# Changing a minibinder against the cell-shape protein CcmA: worked rounds

The target is CcmA, an integral membrane protein involved in cell shape determination, from the Parcubacteria group; the chain used here may be one domain of it. The binder is an 86-residue minibinder. The structures are computed, and the effect of each change is likewise inferred from how favorably a structure prediction model rates the interface; nothing here is measured.

Target sequence: MFKEEKDKGFSKVETIIGPSVKVEGDFFGQGDIIVQGVVLGNLKTKGHLEVGAEARITADVEAGSANIAGEISGNLTINENLDLSSTAKIKGDIMVNVLSVEKGAQINGKISMDKNAAEKNKALNPKADSEKMN

Starting binder sequence: ESLLQAILNLAQKYGATEIYVEQEDDNIYLQFRFKSYENMKKFIKEVKEYYEEYGSKDYDMDIEDYYEDGYYYVEIYLKEKEEEQQ

The two are predicted to dock like this:
Amino acid sequence: MFKEEKDKGFSKVETIIGPSVKVEGDFFGQGDIIVQGVVLGNLKTKGHLEVGAEARITADVEAGSANIAGEISGNLTINENLDLSSTAKIKGDIMVNVLSVEKGAQINGKISMDKNAAEKNKALNPKADSEKMN
Amino acid sequence: ESLLQAILNLAQKYGATEIYVEQEDDNIYLQFRFKSYENMKKFIKEVKEYYEEYGSKDYDMDIEDYYEDGYYYVEIYLKEKEEEQQ
């Protein structure tokens, strides 16, 4: 059996940006991040990112997975699953493995569904001619 | 669940390499890029089947496809319907 029956529901939240908080800069983490306020700059975590309905992020965002209910202006690179709640508004490009969109969510931008977005960015070279790359 | 979600799931199933989404008011514009003509055809077929069964009460849908620069593109236009017809 699962040794930690809470493993799927367990969240090690390392950072919470509250609804009245505005932060600016580069934020890097390894654990889960909850954003309910305003973030400007860059936001990166290896963990799960949760963005509340009132949150506004103007940043390039990288996360292991994410649930978005707020507004994001910038490029999102999500390693596994990106879930957009009905209140989500995304302006920018999305790189993700699996995308789930609830009715009502708004997207304006390009979505790339590659199994290795980080590798594609590193190897992005038109003259490389990596024919038959999937 | 929703028509949009189903279309996005089908795009991933058939290996769309890029998806562009533009939403304004009750209009949704989708563009999909495929490397495989056969996969594009399967995608279009299944989107139409899902739309006819689950989506046609809620949306008007138009689908166009074209070939450009080594890729096959599908454009889908969705417009949310009102309950009573105008």
């Amino acid at each position: 059996m699962f040794k930690e029956e809470k493993d799927k529901g367990f969240s090690k939240v390392e950072t919470i940006i509250g609804p009245s908080v505005k932060v600016e800069g580069d934020f890097f983490g390894q654990g889960d991040i909850i954003v309910q306020g305003v973030v400007l700059g860059n936001l990166k975590t290896k963990g799960h990112l949760e963005v509340g309905a009132e949150a506004r992020i103007t940043a390039d965002v990288e996360a292991g997975s994410a649930n978005i209910a707020g507004e994001i202006s910038g490029n999102l690179t999500i390693n596994e699953n990106l879930d957009l709640s009905s209140t989500a508004k995304i302006k920018g490009d999305i790189m993700v493995n699996v995308l789930s969109v609830e009715k009502g969510a708004q997207i304006n931008g390009k979505i790339s569904m590659d199994k290795n977005a980080a590798e594609k960015n590193k190897a992005l070279n038109p003259k490389a001619d990596s024919e038959k790359m999937n | 669940e929703s028509l949009l979600q189903a279309i996005l799931n089908l795009a991933q199933k058939y290996g769309a390499t890029e998806i562009y989404v533009e939403q304004e008011d009750d209009n949704i514009y989708l563009q999909f890029r495929f490397k495989s003509y056969e996969n594009m055809k399967k995608f279009i077929k299944e989107v139409k089947e899902y739309y006819e069964e689950y989506g046609s009460k809620d949306y008007d849908m138009d689908i166009e496809d074209y070939y450009e620069d080594g890729y096959y593109y599908v454009e889908i236009y969705l417009k949310e319907k009102e309950e009573e017809q105008q």

The site poses a mixed chemical problem. Target strands offer backbone groups that need hydrogen-bonding partners, nonpolar side chains (L99, V101, I107, I111, M113) that favor nonpolar neighbors, and a positive charge at K110. The starting binder meets them with two elements. On helix 1, the side chains of Q5 and Q12 hydrogen-bond to target backbone, Q5 at L99 and V101, Q12 at N97. On strand 1, I19 and V21 pair backbone to backbone with target I111 and G109, E18 forms a salt bridge with K110, and Q23 reaches the backbone of A105 and I107. Each round below changes the parent sequence, meaning the best design so far.

1. Binder L8, on helix 1, lies lightly against target L99 and V101. T17 and E18 open strand 1, with T17 near S112, M113 and D114. What happens to the starting design with L8W, T17N and E18W together? Prediction: predicted affinity is lower, and the parent sequence stays. E18 had paired with K110; the model no longer places the variant reliably, so its new contacts cannot be read. One likely factor is that tryptophan at 18 has no negative charge to offer K110, but the three changes are not separated.

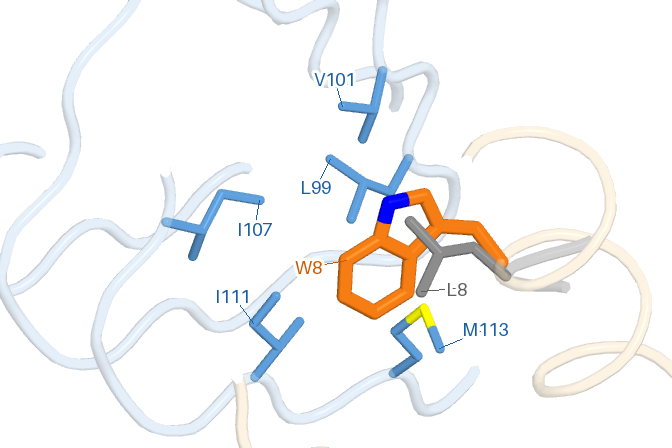
Close-up of L8W, with the old side chain in gray, the new one in orange and target residues L99, V101, I107, I111 and M113 in blue. Only one of the repeated predictions is pictured each time, with dashes for its possible hydrogen bonds; the description keeps to bonds found in a majority of the models.

2. Now take L4M and Q5L on helix 1 with I19F on strand 1. L4 grazes target V101, Q5 hydrogen-bonds to the backbone of L99 and V101 and rests on S100, and I19 pairs with I111 while covering I111 and M113. Does this more nonpolar set suit the site? Prediction: the model expects weaker binding, so none of the three is kept. The docked arrangement is too uncertain to show replacement contacts. Leucine at 5 cannot make glutamine's side-chain hydrogen bonds, which may contribute, though the round does not isolate it.

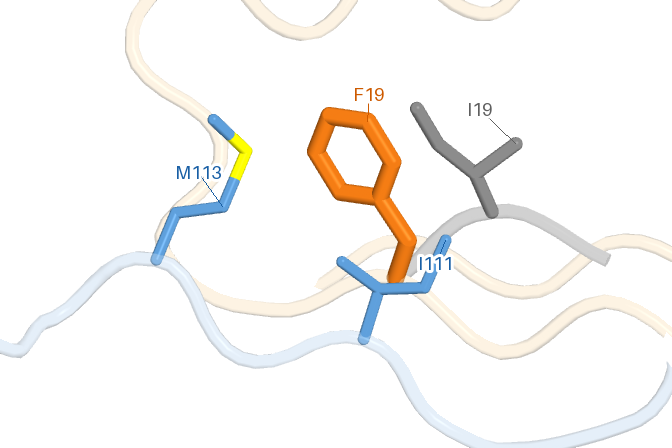
Close-up of I19F beside target residues I111 and M113.

3. Four changes arrive at once: N9W and Q12R on helix 1, E18Y and Q23I on strand 1. In the parent sequence N9 only brushes target L99, Q12 bonds to the backbone of N97 and lies on M113, E18 holds K110, and Q23 bonds to the backbone of A105 and I107. Can larger or less polar side chains take over? Prediction: predicted affinity is lower; the parent sequence is retained. No dependable interface emerges for the variant. Losing the negative charge opposite K110 is a plausible part of the cause, but any of the four could matter.

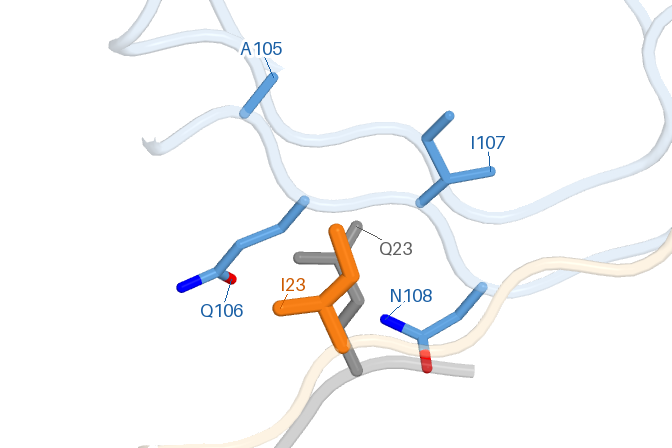
Close-up of Q23I, the variant laid onto the earlier design's pose, with target residues A105, Q106, I107 and N108.

4. Consider L8W with two strand 1 changes, I19F and V21Q. V21 sits against target I107 and I111, and its backbone pairs with G109. Will a polar side chain serve there, alongside two aromatic ones nearby? Prediction: affinity is again predicted to fall, and all three changes are dropped. The model does not settle on a trustworthy placement. Glutamine is a poorer match than valine for the nonpolar side chains of I107 and I111, which may explain part of the loss; L8W and I19F remain equally open to blame.

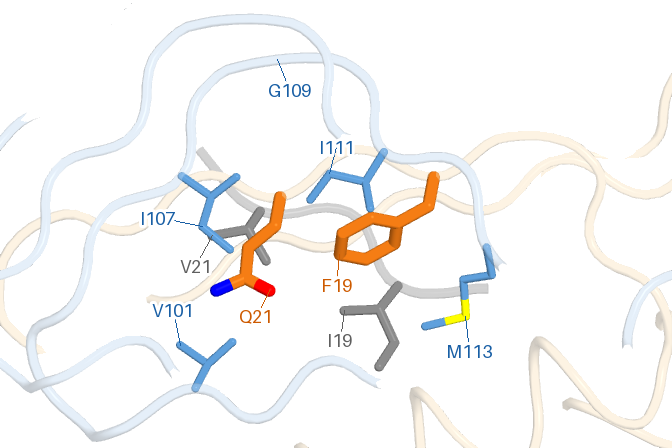
Close-up of V21Q and I19F, with target residues V101, I107, G109, I111 and M113.

5. E18R stands alone. This strand 1 position holds a glutamate that both covers target K110 and forms a salt bridge with it. What follows from reversing its charge? Prediction: lower predicted affinity, so E18 remains. The variant's interface is not resolved with confidence, but the chemistry is simple: arginine and lysine are both positive, so repulsion probably replaces attraction.

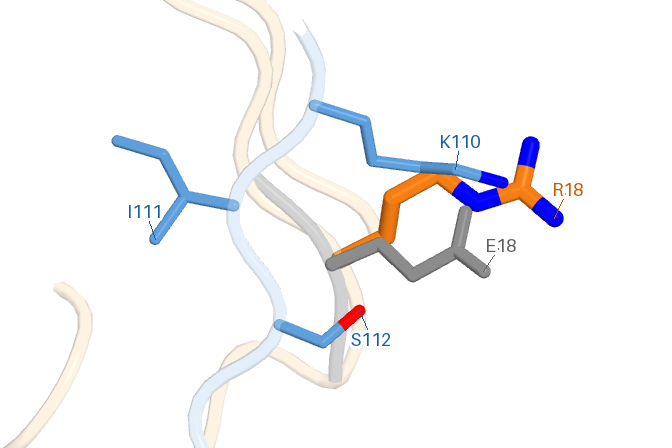
Close-up of E18R, the variant laid onto the earlier design's pose, with target residues K110, I111 and S112.

6. L8A is also tested by itself. L8, on helix 1, has only light contact with target L99 and V101. Is so slight a contact dispensable? Prediction: it appears not to be; predicted affinity is lower, and L8 stays. The model loses its clear view of the complex. Alanine is much smaller than leucine and leaves less nonpolar surface near L99 and V101, a likely reason for the drop.

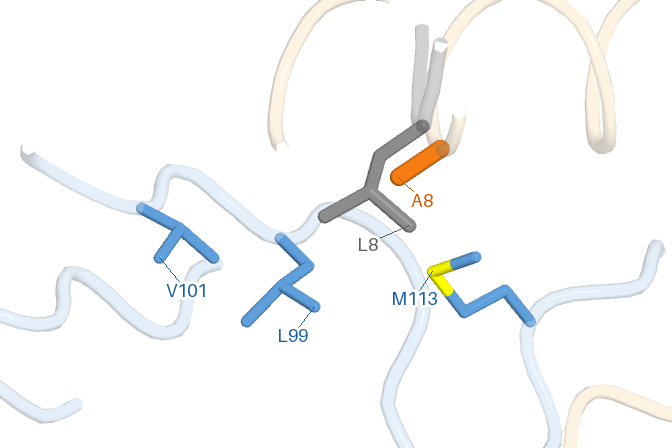
Close-up of L8A, with target residues L99, V101 and M113.

7. At the far end of strand 1's contact region, Q23 uses its side chain to hydrogen-bond to the backbone of target A105 and I107, lies on Q106, and makes a backbone hydrogen bond to N108. What does Q23M do? Prediction: predicted affinity is higher, and M23 joins the parent sequence. The side-chain hydrogen bonds disappear, the backbone bond to N108 survives, and M23 now covers I107 as well as Q106. Nonpolar contact with I107 may more than repay the lost bonds.

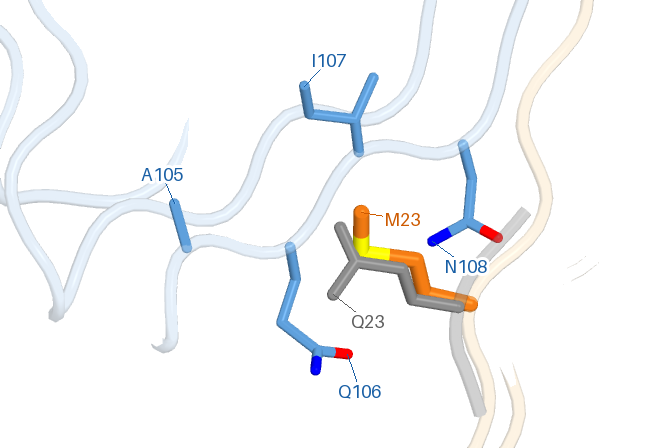
Close-up of Q23M, with target residues A105, Q106, I107 and N108.

8. E18D shortens the acid that faces target K110 without altering its charge. Does the length matter? Prediction: predicted affinity is essentially unchanged, so the change is not adopted and E18 stays. D18 still forms the salt bridge and lies against K110. The shared negative charge probably accounts for the similar result.

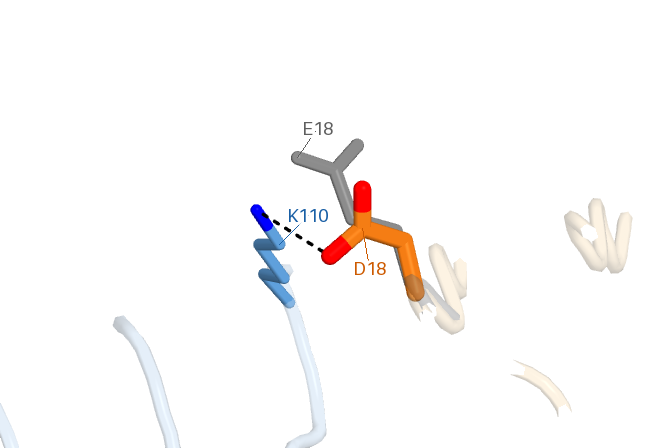
Close-up of E18D beside target residue K110.

9. L8I swaps one nonpolar side chain for another of the same size but different branching. In this parent sequence L8 lightly touches target L99, V101, I111 and M113. Are the two interchangeable? Prediction: no; predicted affinity is lower, and leucine is kept. I8 itself gains firmer contact with L99 and M113, yet I19 loses its packing on I111 and Y20 its packing on K110. The difference in side-chain shape may disturb these neighbors, so better local contact need not mean a better interface.

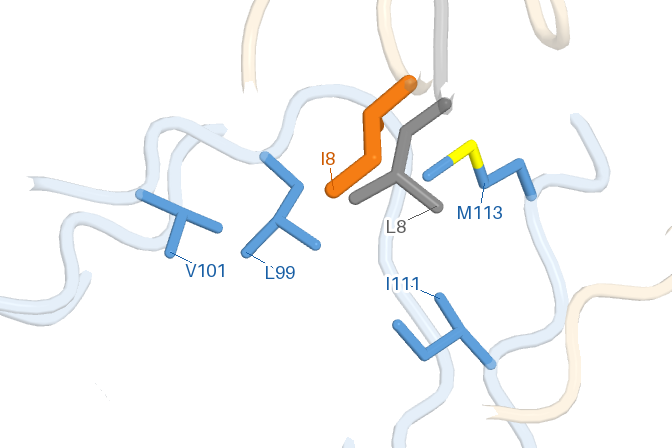
Close-up of L8I, with target residues L99, V101, I111 and M113.

10. Q5M puts a flexible, nonpolar side chain where helix 1 hydrogen-bonds to the backbone of target L99 and V101. Can methionine replace glutamine here? Prediction: predicted affinity is much lower, and Q5 remains. The variant's contacts cannot be trusted, but methionine cannot supply the amide group that makes those bonds, which is the likeliest reason. With no other change present, the loss belongs to this one.

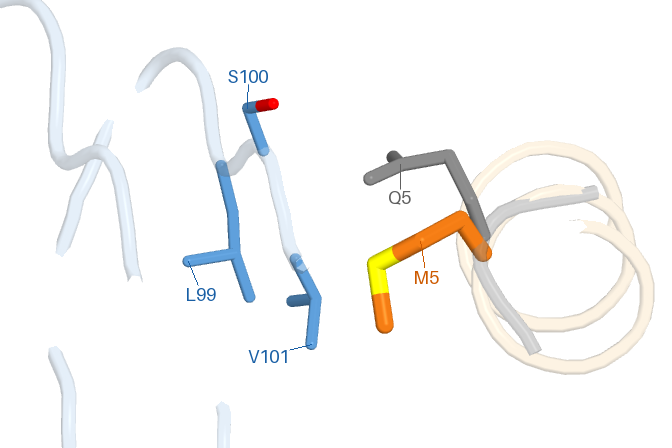
Close-up of Q5M, the variant laid onto the earlier design's pose, with target residues L99, S100 and V101.

11. T17L and Y20D alter strand 1, while Y67F lies on strand 3, away from the target. T17 has no lasting contact; Y20 covers target G109 and K110. What does the set do? Prediction: predicted affinity is higher, and all three changes are carried forward. L17 just touches S112, D20 keeps contact with K110 but not G109, and F67 still meets nothing on the target. A negative charge at 20 near positive K110 may help, though the gain cannot be assigned to one change.

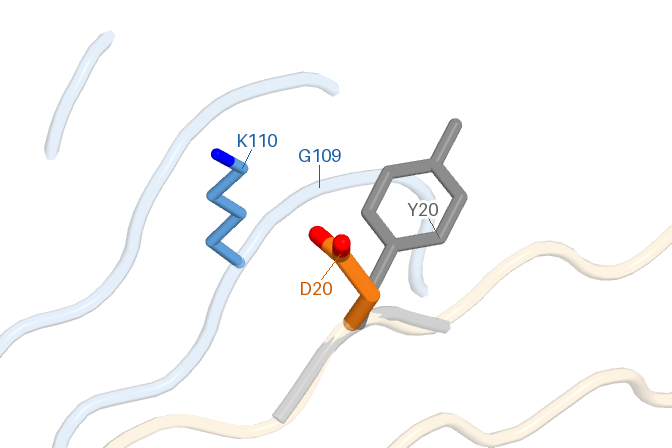
Close-up of Y20D, with target residues G109 and K110.

12. E18D returns, now with E22Q on strand 1, F32P on strand 2 and D58E on helix 2. E22 skims target I107 and N108; F32 and D58 make no steady contact. Does the combination improve the parent sequence? Prediction: the model rates it higher in affinity, and all four changes are kept. D18 still covers K110, though its salt bridge is no longer seen, and D20's hold on K110 loosens. E58 gains a salt bridge with K103. That opposite-charge contact may contribute, but the round does not single it out.

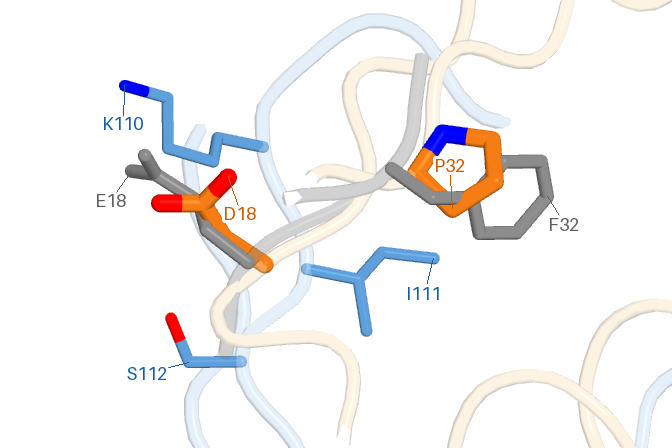
Close-up of E18D and F32P, with target residues K110, I111 and S112.

13. Q5E and L8F change helix 1, V21F changes strand 1, and E58H changes helix 2. They replace, in order, the bonds to target L99 and V101, a contact with V101, the packing on I107 and I111, and the salt bridge with K103. Can the interface absorb all four? Prediction: predicted affinity is much lower, and the parent sequence is unchanged. No reliable set of new contacts is available. Phenylalanine is bulkier than valine and may fit poorly at 21, but the four effects are entangled.

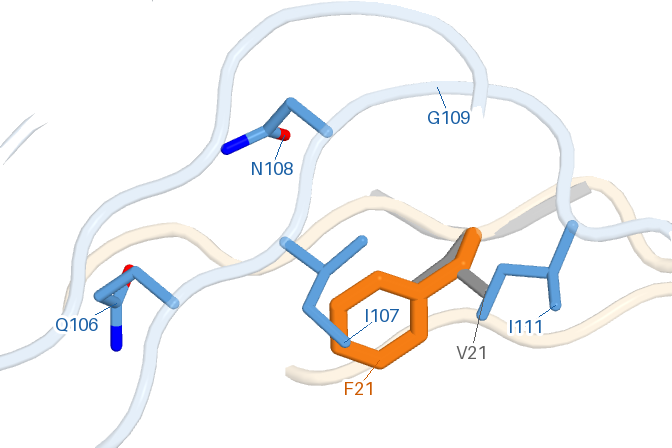
Close-up of V21F, the variant laid onto the earlier design's pose, with target residues Q106, I107, N108, G109 and I111.

14. D18E and D20Y restore earlier residues on strand 1, and I19F comes with them. How does the parent sequence respond? Prediction: predicted affinity falls a long way, so D18, I19 and D20 stay. The contacts look respectable: E18 regains its salt bridge with target K110, F19 keeps its backbone pairing with I111 and also covers M113, and Y20 lies on G109. They do not explain the result, nor can the three changes be told apart.

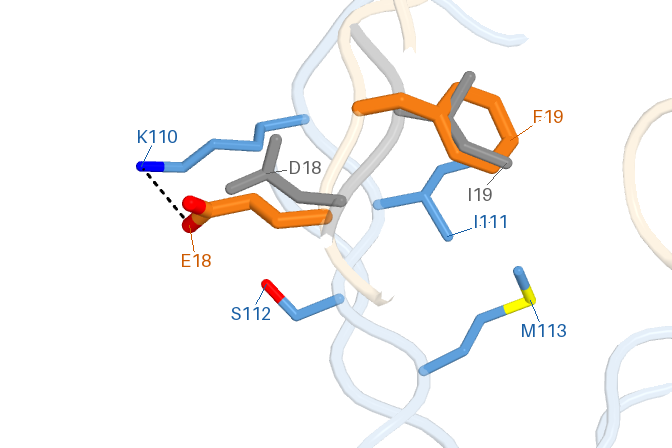
Close-up of I19F and D18E, with target residues K110, I111, S112 and M113.

15. L8A and I19A trim two nonpolar side chains, while E24Q removes a charge on strand 1 that has no steady target contact. Is the backbone pairing enough to hold the site? Prediction: much lower predicted affinity; nothing is adopted. A19 still pairs with target I111, and M23 gains backbone pairing with I107, but the binder shifts and A8 merely grazes L99 and M113. Reduced nonpolar surface is a reasonable explanation, with the shares of the three changes unknown.

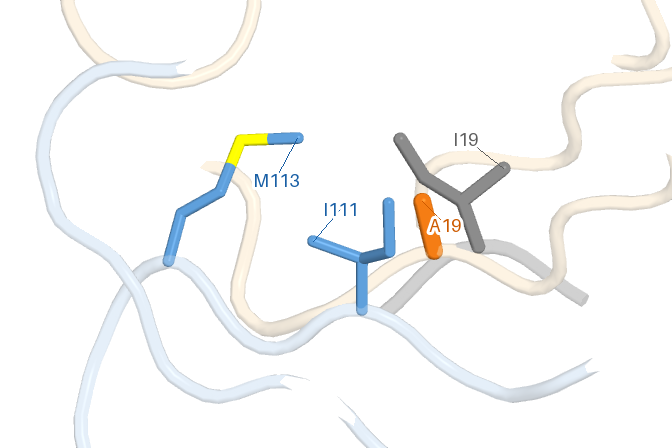
Close-up of I19A, with target residues I111 and M113.

16. Q12Y on helix 1 joins L17T, M23L and E24T on strand 1. Q12 bonds to the backbone of target N97, and M23 covers Q106 and I107. Do these replacements serve as well? Prediction: predicted affinity is much lower, and the parent sequence holds. Y12 reaches M113 and K115 but gives up the bond to N97. L23 still covers Q106 and I107 and gains backbone pairing with I107, while D18 gains a hydrogen bond to S112. Losing Q12's bond may hurt, yet the contacts overall do not account for so large a drop.

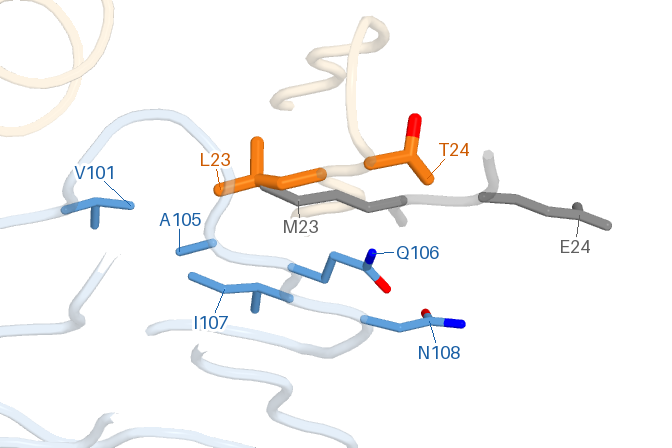
Close-up of M23L and E24T, with target residues V101, A105, Q106, I107 and N108.

17. E80, on strand 4, forms a salt bridge with target K103. What does E80K cost? Prediction: practically nothing; predicted affinity stays about the same, and E80 is retained. K80 has no steady target contact, as expected when two positive side chains face each other. The salt bridge at this position therefore seems to add little on balance.

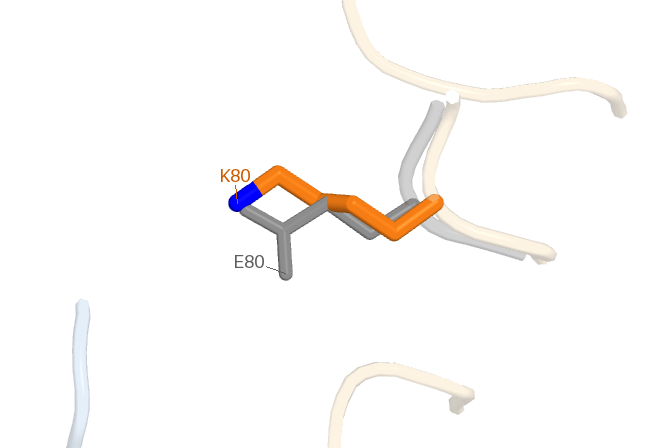
Close-up of E80K, the old binder laid onto the new pose, with no target residue close enough to be drawn.

The best design overall is the parent sequence that emerged from round 12. It carries T17L, E18D, Y20D, E22Q, Q23M, F32P, D58E and Y67F, and its predicted affinity is much higher than the starting design's.

Final binder sequence: ESLLQAILNLAQKYGALDIDVQMEDDNIYLQPRFKSYENMKKFIKEVKEYYEEYGSKEYDMDIEDYFEDGYYYVEIYLKEKEEEQQ

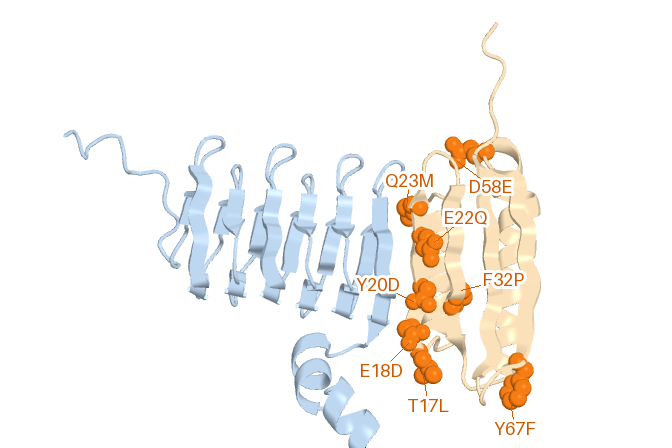
The whole final complex, with the target in pale blue, the binder in pale orange and the side chains that differ from the start as orange spheres.

What does this target want from a binder? The predictions favor a helix that brings both hydrogen bonds and nonpolar contact. Position 5 needs glutamine for the backbone of L99 and V101: methionine alone is predicted to be costly, and leucine and glutamate fail in company. Position 8 favors leucine, since alanine and isoleucine each lower predicted affinity alone. Glutamine at 12, bonded to N97, is best kept, although its replacements were only tried in groups.

On strand 1, position 18 calls for a negative charge near K110. Aspartate and glutamate rate alike when exchanged alone, while arginine is unfavorable. Isoleucine at 19 and valine at 21 are prudent choices beside I111 and I107; every set that replaces them rates lower, though neither position was isolated. Methionine at 23 is the clearest single gain, but nonpolar character may not suffice, because sets containing isoleucine or leucine there do poorly.

Aspartate at 20 and glutamate at 58 belong to improved sets, so their own value remains uncertain, and the charge at 80 seems dispensable. What to avoid is a positive charge facing K110, the loss of glutamine's bonds at 5, and the assumption that more contacts always mean stronger predicted binding.